A helical minibinder for Activator of Hsp90 ATPase-like protein

The starting design is a 63-residue minibinder that lays its second helix against Activator of Hsp90 ATPase-like protein. All structures and outcomes here are a model's predictions, plausible but not checked by experiment.

Target sequence: MSESYTTSFSVHQNPEDVFHAINDVRGWWDGEIEGTADSLGAEFTYRHGALHYSKQKVTEFVPGKKVVWLVTEADITFVTDRTEWKDTRVVFDIAEKDGKTEVTFTHEGLVPQFECYDGCSDAWGYYVKDSLPKFIAKSRSEVGS

Starting design: NELMRTKRALARYQARVRRVKRIYKDLEKSGKMTPKIERKLLFMIFMLLIKMMRAANRINSLQ

Computed backbone of the complex, before any changes:
Amino acid sequence: MSESYTTSFSVHQNPEDVFHAINDVRGWWDGEIEGTADSLGAEFTYRHGALHYSKQKVTEFVPGKKVVWLVTEADITFVTDRTEWKDTRVVFDIAEKDGKTEVTFTHEGLVPQFECYDGCSDAWGYYVKDSLPKFIAKSRSEVGS
Amino acid sequence: NELMRTKRALARYQARVRRVKRIYKDLEKSGKMTPKIERKLLFMIFMLLIKMMRAANRINSLQ
């Protein structure tokens, strides 16, 4: 079985704060986002210029533990099968490990055989390993009452 | 130093994006664009934009 793209990171913030930050998608997945990702059944679209369009539906939503998006629509303009993201799943698993919160990101179905794999995995590397951890840390420091 | 190297790299990526976008526009206007060429140019822009975002983020963390 070809391996789906996966990566992980650890942060000091608790699982509940991490869960909320992941669902605040605009804060770390830079692009034009319409809709929401903060409840079961929520839908949002993502656009990055003329290069990428996708629509996600939240199909699993377990506070502090797991979020899954089903990709229901896609148009990736730089590959031959522009819809190859459709019916794949984006999975965030959240767990406490060694006194920290570990996030495991898996894009189920995004495999090396996809024409977009090199580009999409590089982009996910930036967003998930760089942008998201920084957003998690920044969100706590900006809490007002 | 790393900050200066990263700033120079960002500038190079930005210049390359502008050149690729100009090539895209010229091919479109001349009628010489094909689906294969279009995908290749769009892929180049995509990869450059990711490199630019990484560089910008690194610059911010070094300042």
């Amino acid at each position: 079985m070809s391996e789906s793209y996966t990566t992980s990171f650890s942060v000091h913030q608790n699982p509940e704060d991490v869960f909320h930050a992941i669902n605040d998608v605009r804060g770390w997945w830079d692009g034009e986002i319409e809709g929401t990702a903060d409840s079961l059944g929520a839908e949002f679209t993502y656009r990055h210029g003329a290069l990428h369009y996708s629509k996600q539906k939240v199909t699993e939503f377990v506070p502090g533990k797991k979020v899954v998006w089903l990709v229901t629509e896609a148009d990736i303009t730089f590959v031959t099968d522009r819809t190859e993201w459709k019916d794949t799943r984006v999975v965030f698993d959240i767990a406490e490990k060694d006194g920290k919160t570990e996030v495991t990101f898996t894009h189920e179905g995004l495999v090396p055989q996809f024409e977009c794999y090199d580009g999409c995995s590089d982009a996910w590397g930036y967003y998930v390993k760089d942008s998201l951890p920084k957003f998690i840390a920044k969100s706590r420091s900006e809490v007002g009452s | 130093n790393e900050l200066m190297r990263t700033k120079r790299a960002l500038a190079r990526y930005q210049a390359r994006v502008r050149r690729v976008k100009r090539i895209y526009k010229d091919l479109e206007k001349s009628g010489k664009m094909t689906p294969k060429i279009e995908r290749k140019l769009l892929f180049m822009i995509f990869m450059l934009l990711i490199k630019m975002m990484r560089a910008a983020n690194r610059i911010n963390s070094l300042q």

At one end of the interface, binder Arg39, Leu42 and Phe43 gather around the target loop that carries Phe78. In the middle, binder Phe46 lies among target Leu51, Phe78 and Gly119, while binder Met47 and Ile50 rest on a target helix. At the other end, binder Met53, Arg54 and Asn57 surround target Tyr126.

The first variant combines L42T, F43I and I45M, and its predicted affinity is much lower than that of the starting design, which serves as the baseline. No reliable pose emerges. Binder Leu42 and Phe43 both contact target Phe78 in the baseline, so polar threonine may spoil a hydrophobic patch, though no single mutation can be blamed.

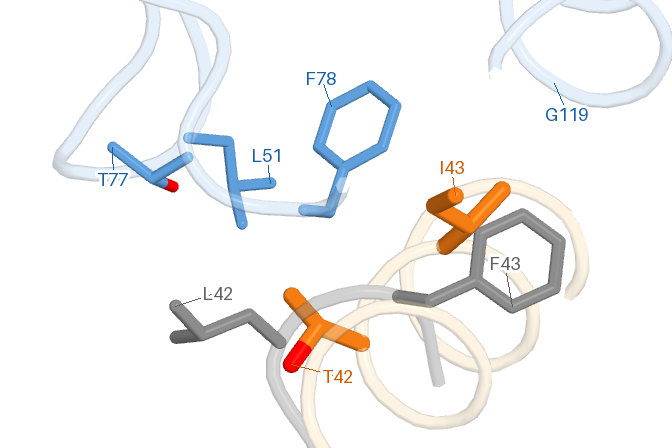
L42T and F43I beside target Leu51, Thr77 and Phe78, with old side chains gray, new ones orange and target residues blue. Dashes in these pictures mark polar contacts in a single prediction; the text counts only contacts that most of the models share.

With F43Y, R54N and N57R, the modelled interaction gets weaker. Binder Tyr43 still meets target Phe78, but position 54 gives up its salt bridge and hydrogen bond to target Asp122. Binder Arg57 touches target Tyr126 without the asparagine's hydrogen bonds to that residue and target Lys134. These lost polar links plausibly account for the decline.

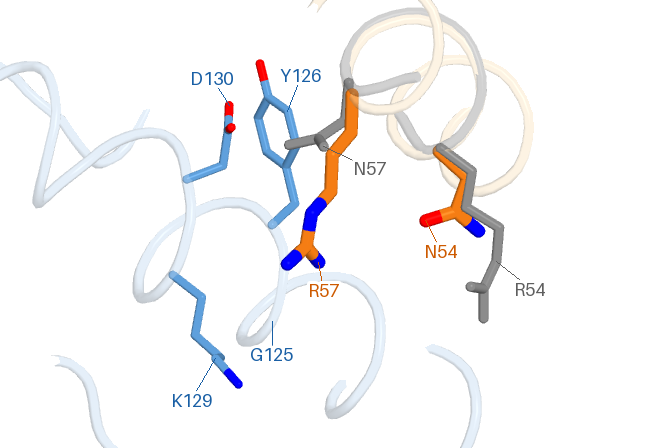
N57R and R54N near target Tyr126 and Asp130, with the old binder laid onto the new pose.

R54D alone lowers predicted affinity sharply, and the binder can no longer be placed with confidence. The original arginine pairs with target Asp122 and lies against target Tyr126. Aspartate is shorter and oppositely charged, so it probably turns an attraction into a repulsion.

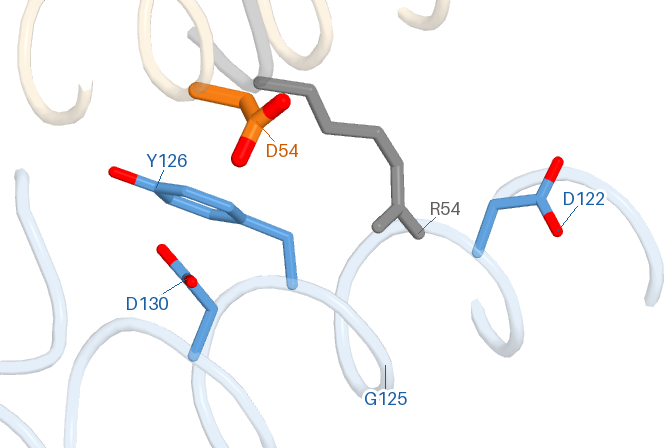
R54D with target Asp122, Tyr126 and Asp130.

R39Y weakens the modelled interaction. Arginine lies along target Phe78, Val79 and Thr80, whereas tyrosine meets target Thr77 and the binder shifts. Some contacts form further along the helix, but binder Leu42 leaves target Thr77 and binder Phe46 leaves target Phe78 and Gly119, apparently a poor exchange.

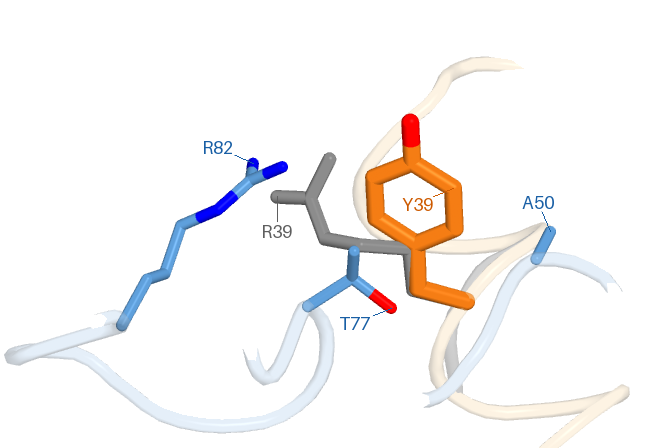
R39Y near target Ala50, Thr77 and Arg82, with the old binder laid onto the new pose.

For R39K, I45R and F46N together, predicted affinity is far lower, and the pose is uncertain. Replacing the central ring of binder Phe46 with a small polar amide is a likely cause, although the other two mutations may contribute.

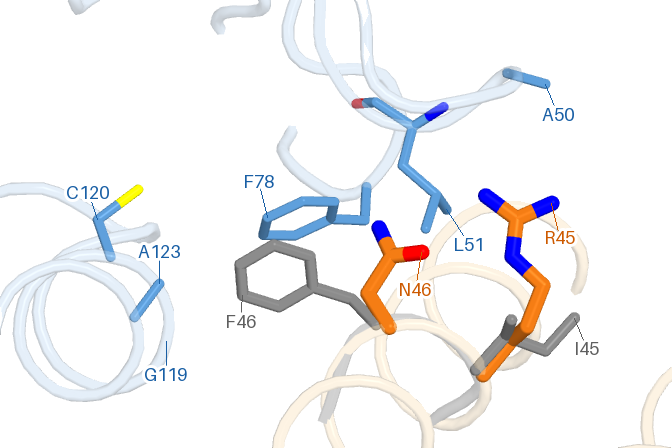
F46N and I45R near target Leu51, Phe78 and Gly119, with the variant laid onto the earlier pose.

R39L gives a lower predicted affinity. Like tyrosine, leucine settles on target Thr77 in a shifted pose that takes binder Phe46 away from target Phe78 and Gly119. The shared pattern suggests that arginine's long, flexible chain helps hold the helix in register with this loop.

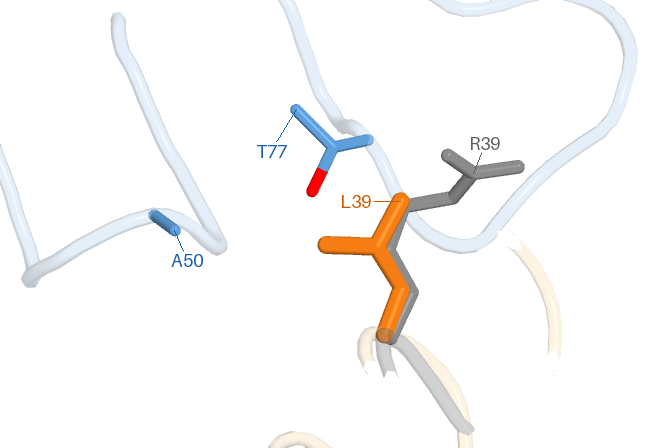
R39L near target Ala50 and Thr77, with the old binder laid onto the new pose.

With M53I, the modelled interaction becomes much weaker and no dependable pose remains. Methionine reaches target His48, Tyr126 and Tyr127. Isoleucine is also hydrophobic, but it branches next to the backbone and may be the wrong shape to fit among these rings.

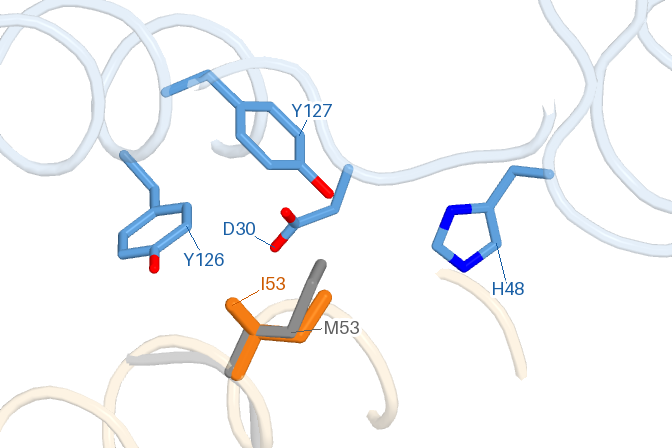
M53I among target Asp30, His48, Tyr126 and Tyr127.

F46H brings a large drop in predicted affinity, leaving the binder's placement unresolved. Histidine keeps a ring, but a smaller and more polar one, which presumably suits the nonpolar surface of target Leu51 and Phe78 poorly.

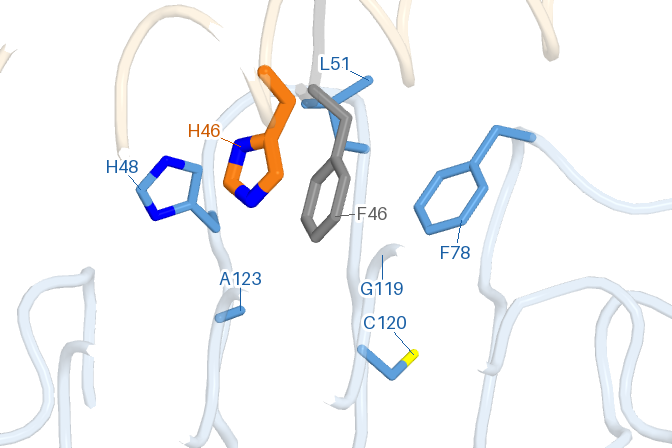
F46H with target His48, Leu51, Phe78 and Gly119.

I50R makes the modelled interaction far weaker, again without a trustworthy pose. Isoleucine sits against the small target Ala123. A long, charged arginine probably finds too little room there and would be costly to shield from water.

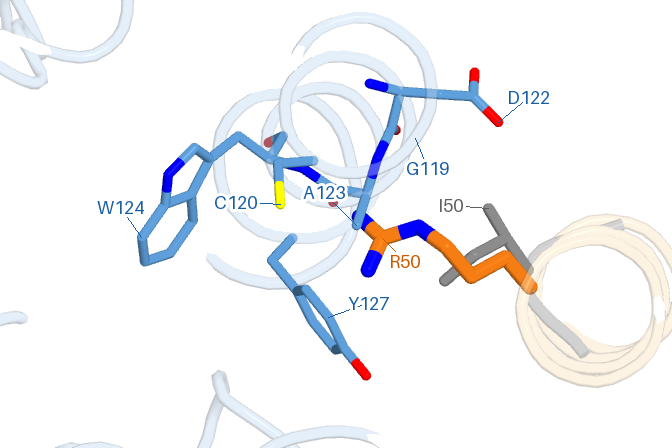
I50R near target Asp122, Ala123 and Tyr127, with the variant laid onto the earlier pose.

After F46L, predicted affinity is much lower and the model cannot settle on a pose. Leucine preserves the nonpolar character, so hydrophobicity alone seems insufficient. Taken with the histidine result, this suggests that spanning target Leu51, Phe78 and Gly119 takes a broad, nonpolar ring.

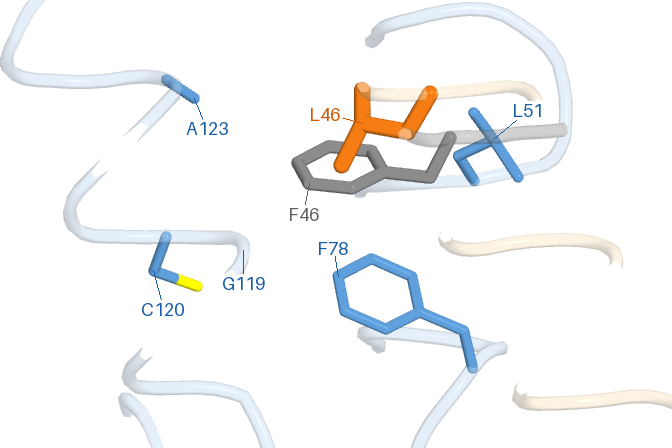
F46L with target Leu51, Phe78, Gly119 and Ala123.

F43W leaves predicted affinity essentially unchanged. Tryptophan keeps the contact with target Phe78 and also reaches target Cys116 and Gly119. Touching more of the target brings no evident benefit, and the starting design remains the baseline.

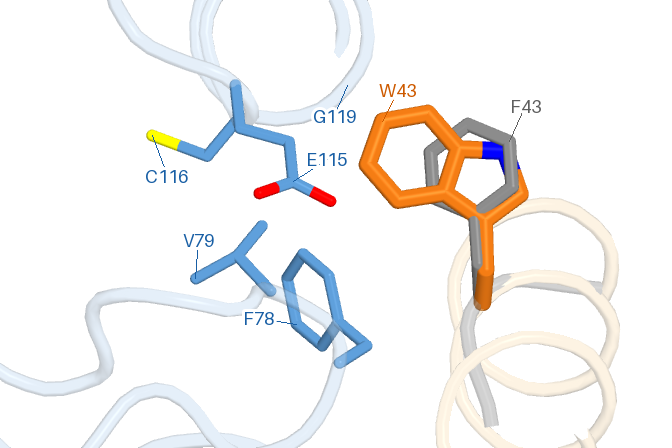
F43W beside target Phe78, Cys116 and Gly119.

With F43L, the modelled interaction gets much stronger, and this variant becomes the baseline. Leucine rests on target Phe78 just as phenylalanine does, so the contacts do not explain the gain. A compact side chain that favors helices may simply fit more comfortably here than a ring.

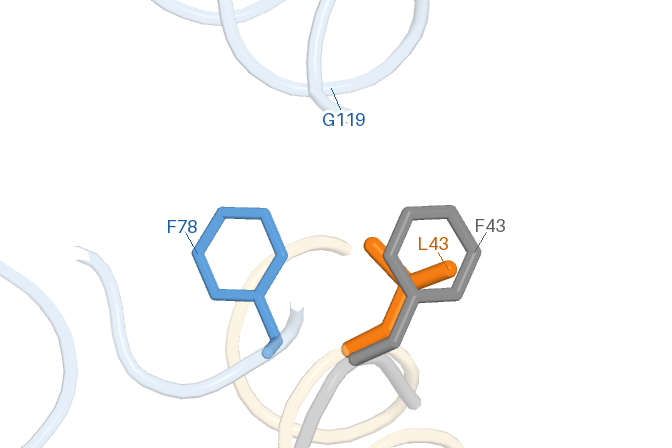
F43L beside target Phe78 and Gly119.

Adding I45L, L49T and N57E to this baseline lowers predicted affinity greatly. Position 45 still only grazes target Leu51, and binder Thr49 gains contact with target His48. Binder Glu57 replaces the asparagine's hydrogen bonds to target Tyr126 and Lys134 with a salt bridge to that lysine. This trade may be unfavorable, but the contacts do not clearly account for so large a loss.

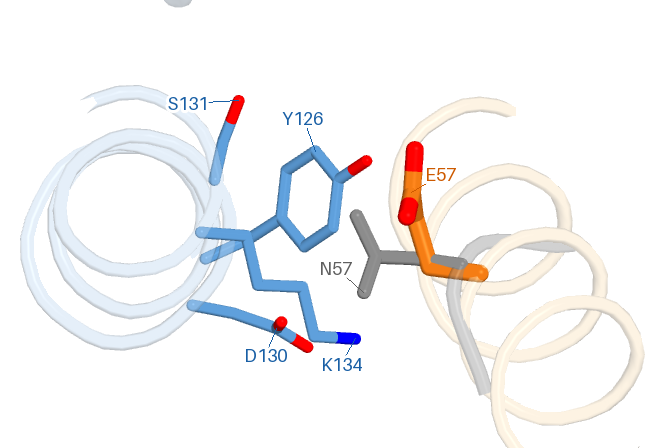
N57E with target Tyr126, Asp130 and Lys134.

R39W weakens the modelled interaction severely, and no pose is convincing. The rigid indole may be unable to follow target Phe78, Val79 and Thr80 as arginine does. As with tyrosine and leucine, a hydrophobic replacement serves this position poorly.

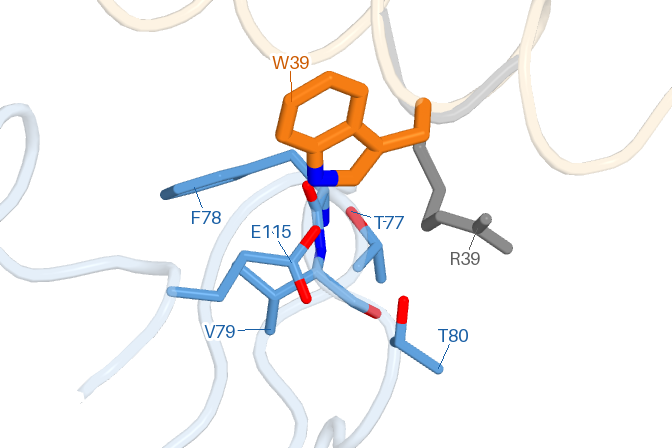
R39W near target Phe78, Val79 and Thr80, with the variant laid onto the earlier pose.

For R54H, predicted affinity is far lower. Histidine stays against target Tyr126 but loses both the salt bridge to target Asp122 and the hydrogen bond to its backbone. Binder Asn57 gains a hydrogen bond to target Asp130 while losing its packing against target Lys134. Alongside R54D, this points to a need for arginine's reach and positive charge.

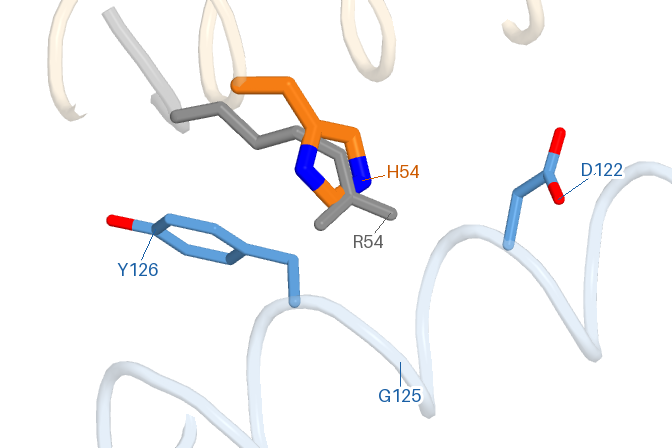
R54H with target Asp122, Gly125 and Tyr126.

L49D raises predicted affinity and joins F43L in the baseline. Leucine only brushes target His48 and Leu51, whereas aspartate sits against the histidine and hydrogen-bonds to it. Target His48 also gains contact with binder Phe46 and loses it with binder Met53. The benefit probably comes from turning a marginal nonpolar contact into a specific polar one.

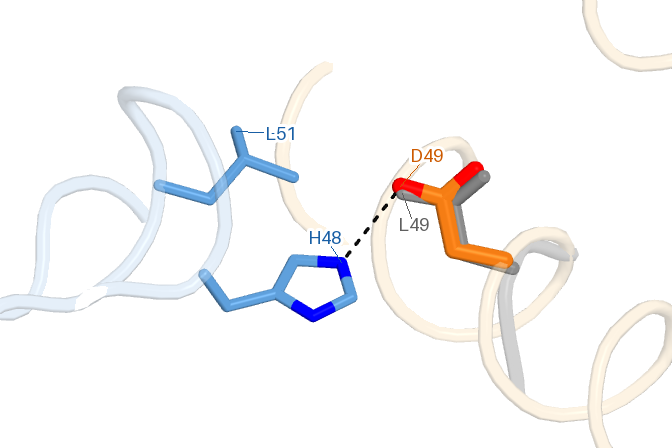
L49D beside target His48 and Leu51.

When M52I, M53L and N60D are made together, the modelled interaction gets stronger, and all three are kept. Position 52 has no lasting contact with the target before or after. Binder Leu53 retains methionine's contacts with target Asp30, Tyr126 and Tyr127, and position 60, previously unengaged, forms a salt bridge with target Lys134. Binder Arg54 adds a salt bridge to target Asp130, while binder Asn57 trades its earlier hydrogen bonds and its packing against target Lys134 for a backbone hydrogen bond with that lysine. The new charge pairs are a plausible source of the gain, but the mutations are not tested separately.

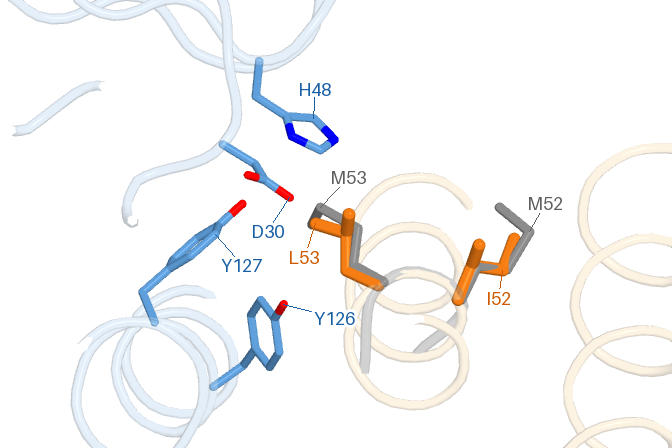
M53L and M52I with target Asp30, His48, Tyr126 and Tyr127.

The best design overall carries F43L, L49D, M52I, M53L and N60D. Its interface is modelled with confidence, and its predicted affinity is much higher than that of the starting design.

Final design: NELMRTKRALARYQARVRRVKRIYKDLEKSGKMTPKIERKLLLMIFMLDIKILRAANRIDSLQ

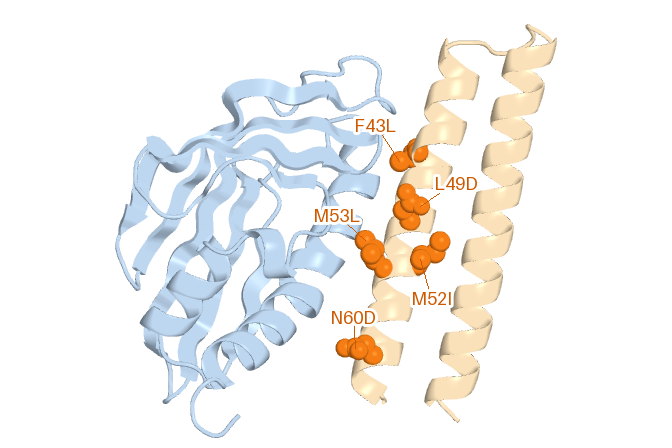
The whole final complex, with the target pale blue, the binder pale orange and side chains that differ from the start as orange spheres.

Against this target, the predictions favor a helix with a closely fitted hydrophobic center. Binder Phe46 supplies a broad ring between target Leu51, Phe78 and Gly119, with binder Leu42 and Leu43 against target Phe78 and binder Ile50 over target Ala123. Position 53 takes methionine or leucine beside target Tyr126 and Tyr127.

Around that center, they favor polar side chains matched to particular partners. Binder Arg39 lies along the target's Phe78 loop, and binder Arg54 reaches target Asp122 and Asp130. Binder Asp49 hydrogen-bonds to target His48. Binder Asn57 and Asp60 engage target Lys134, though their support comes only from combined mutations.

The predictions argue against hydrophobic replacements at binder position 39, smaller or polar side chains at 46, a bulky charge at 50, branching next to the backbone at 53, and giving up the long, positive side chain at 54.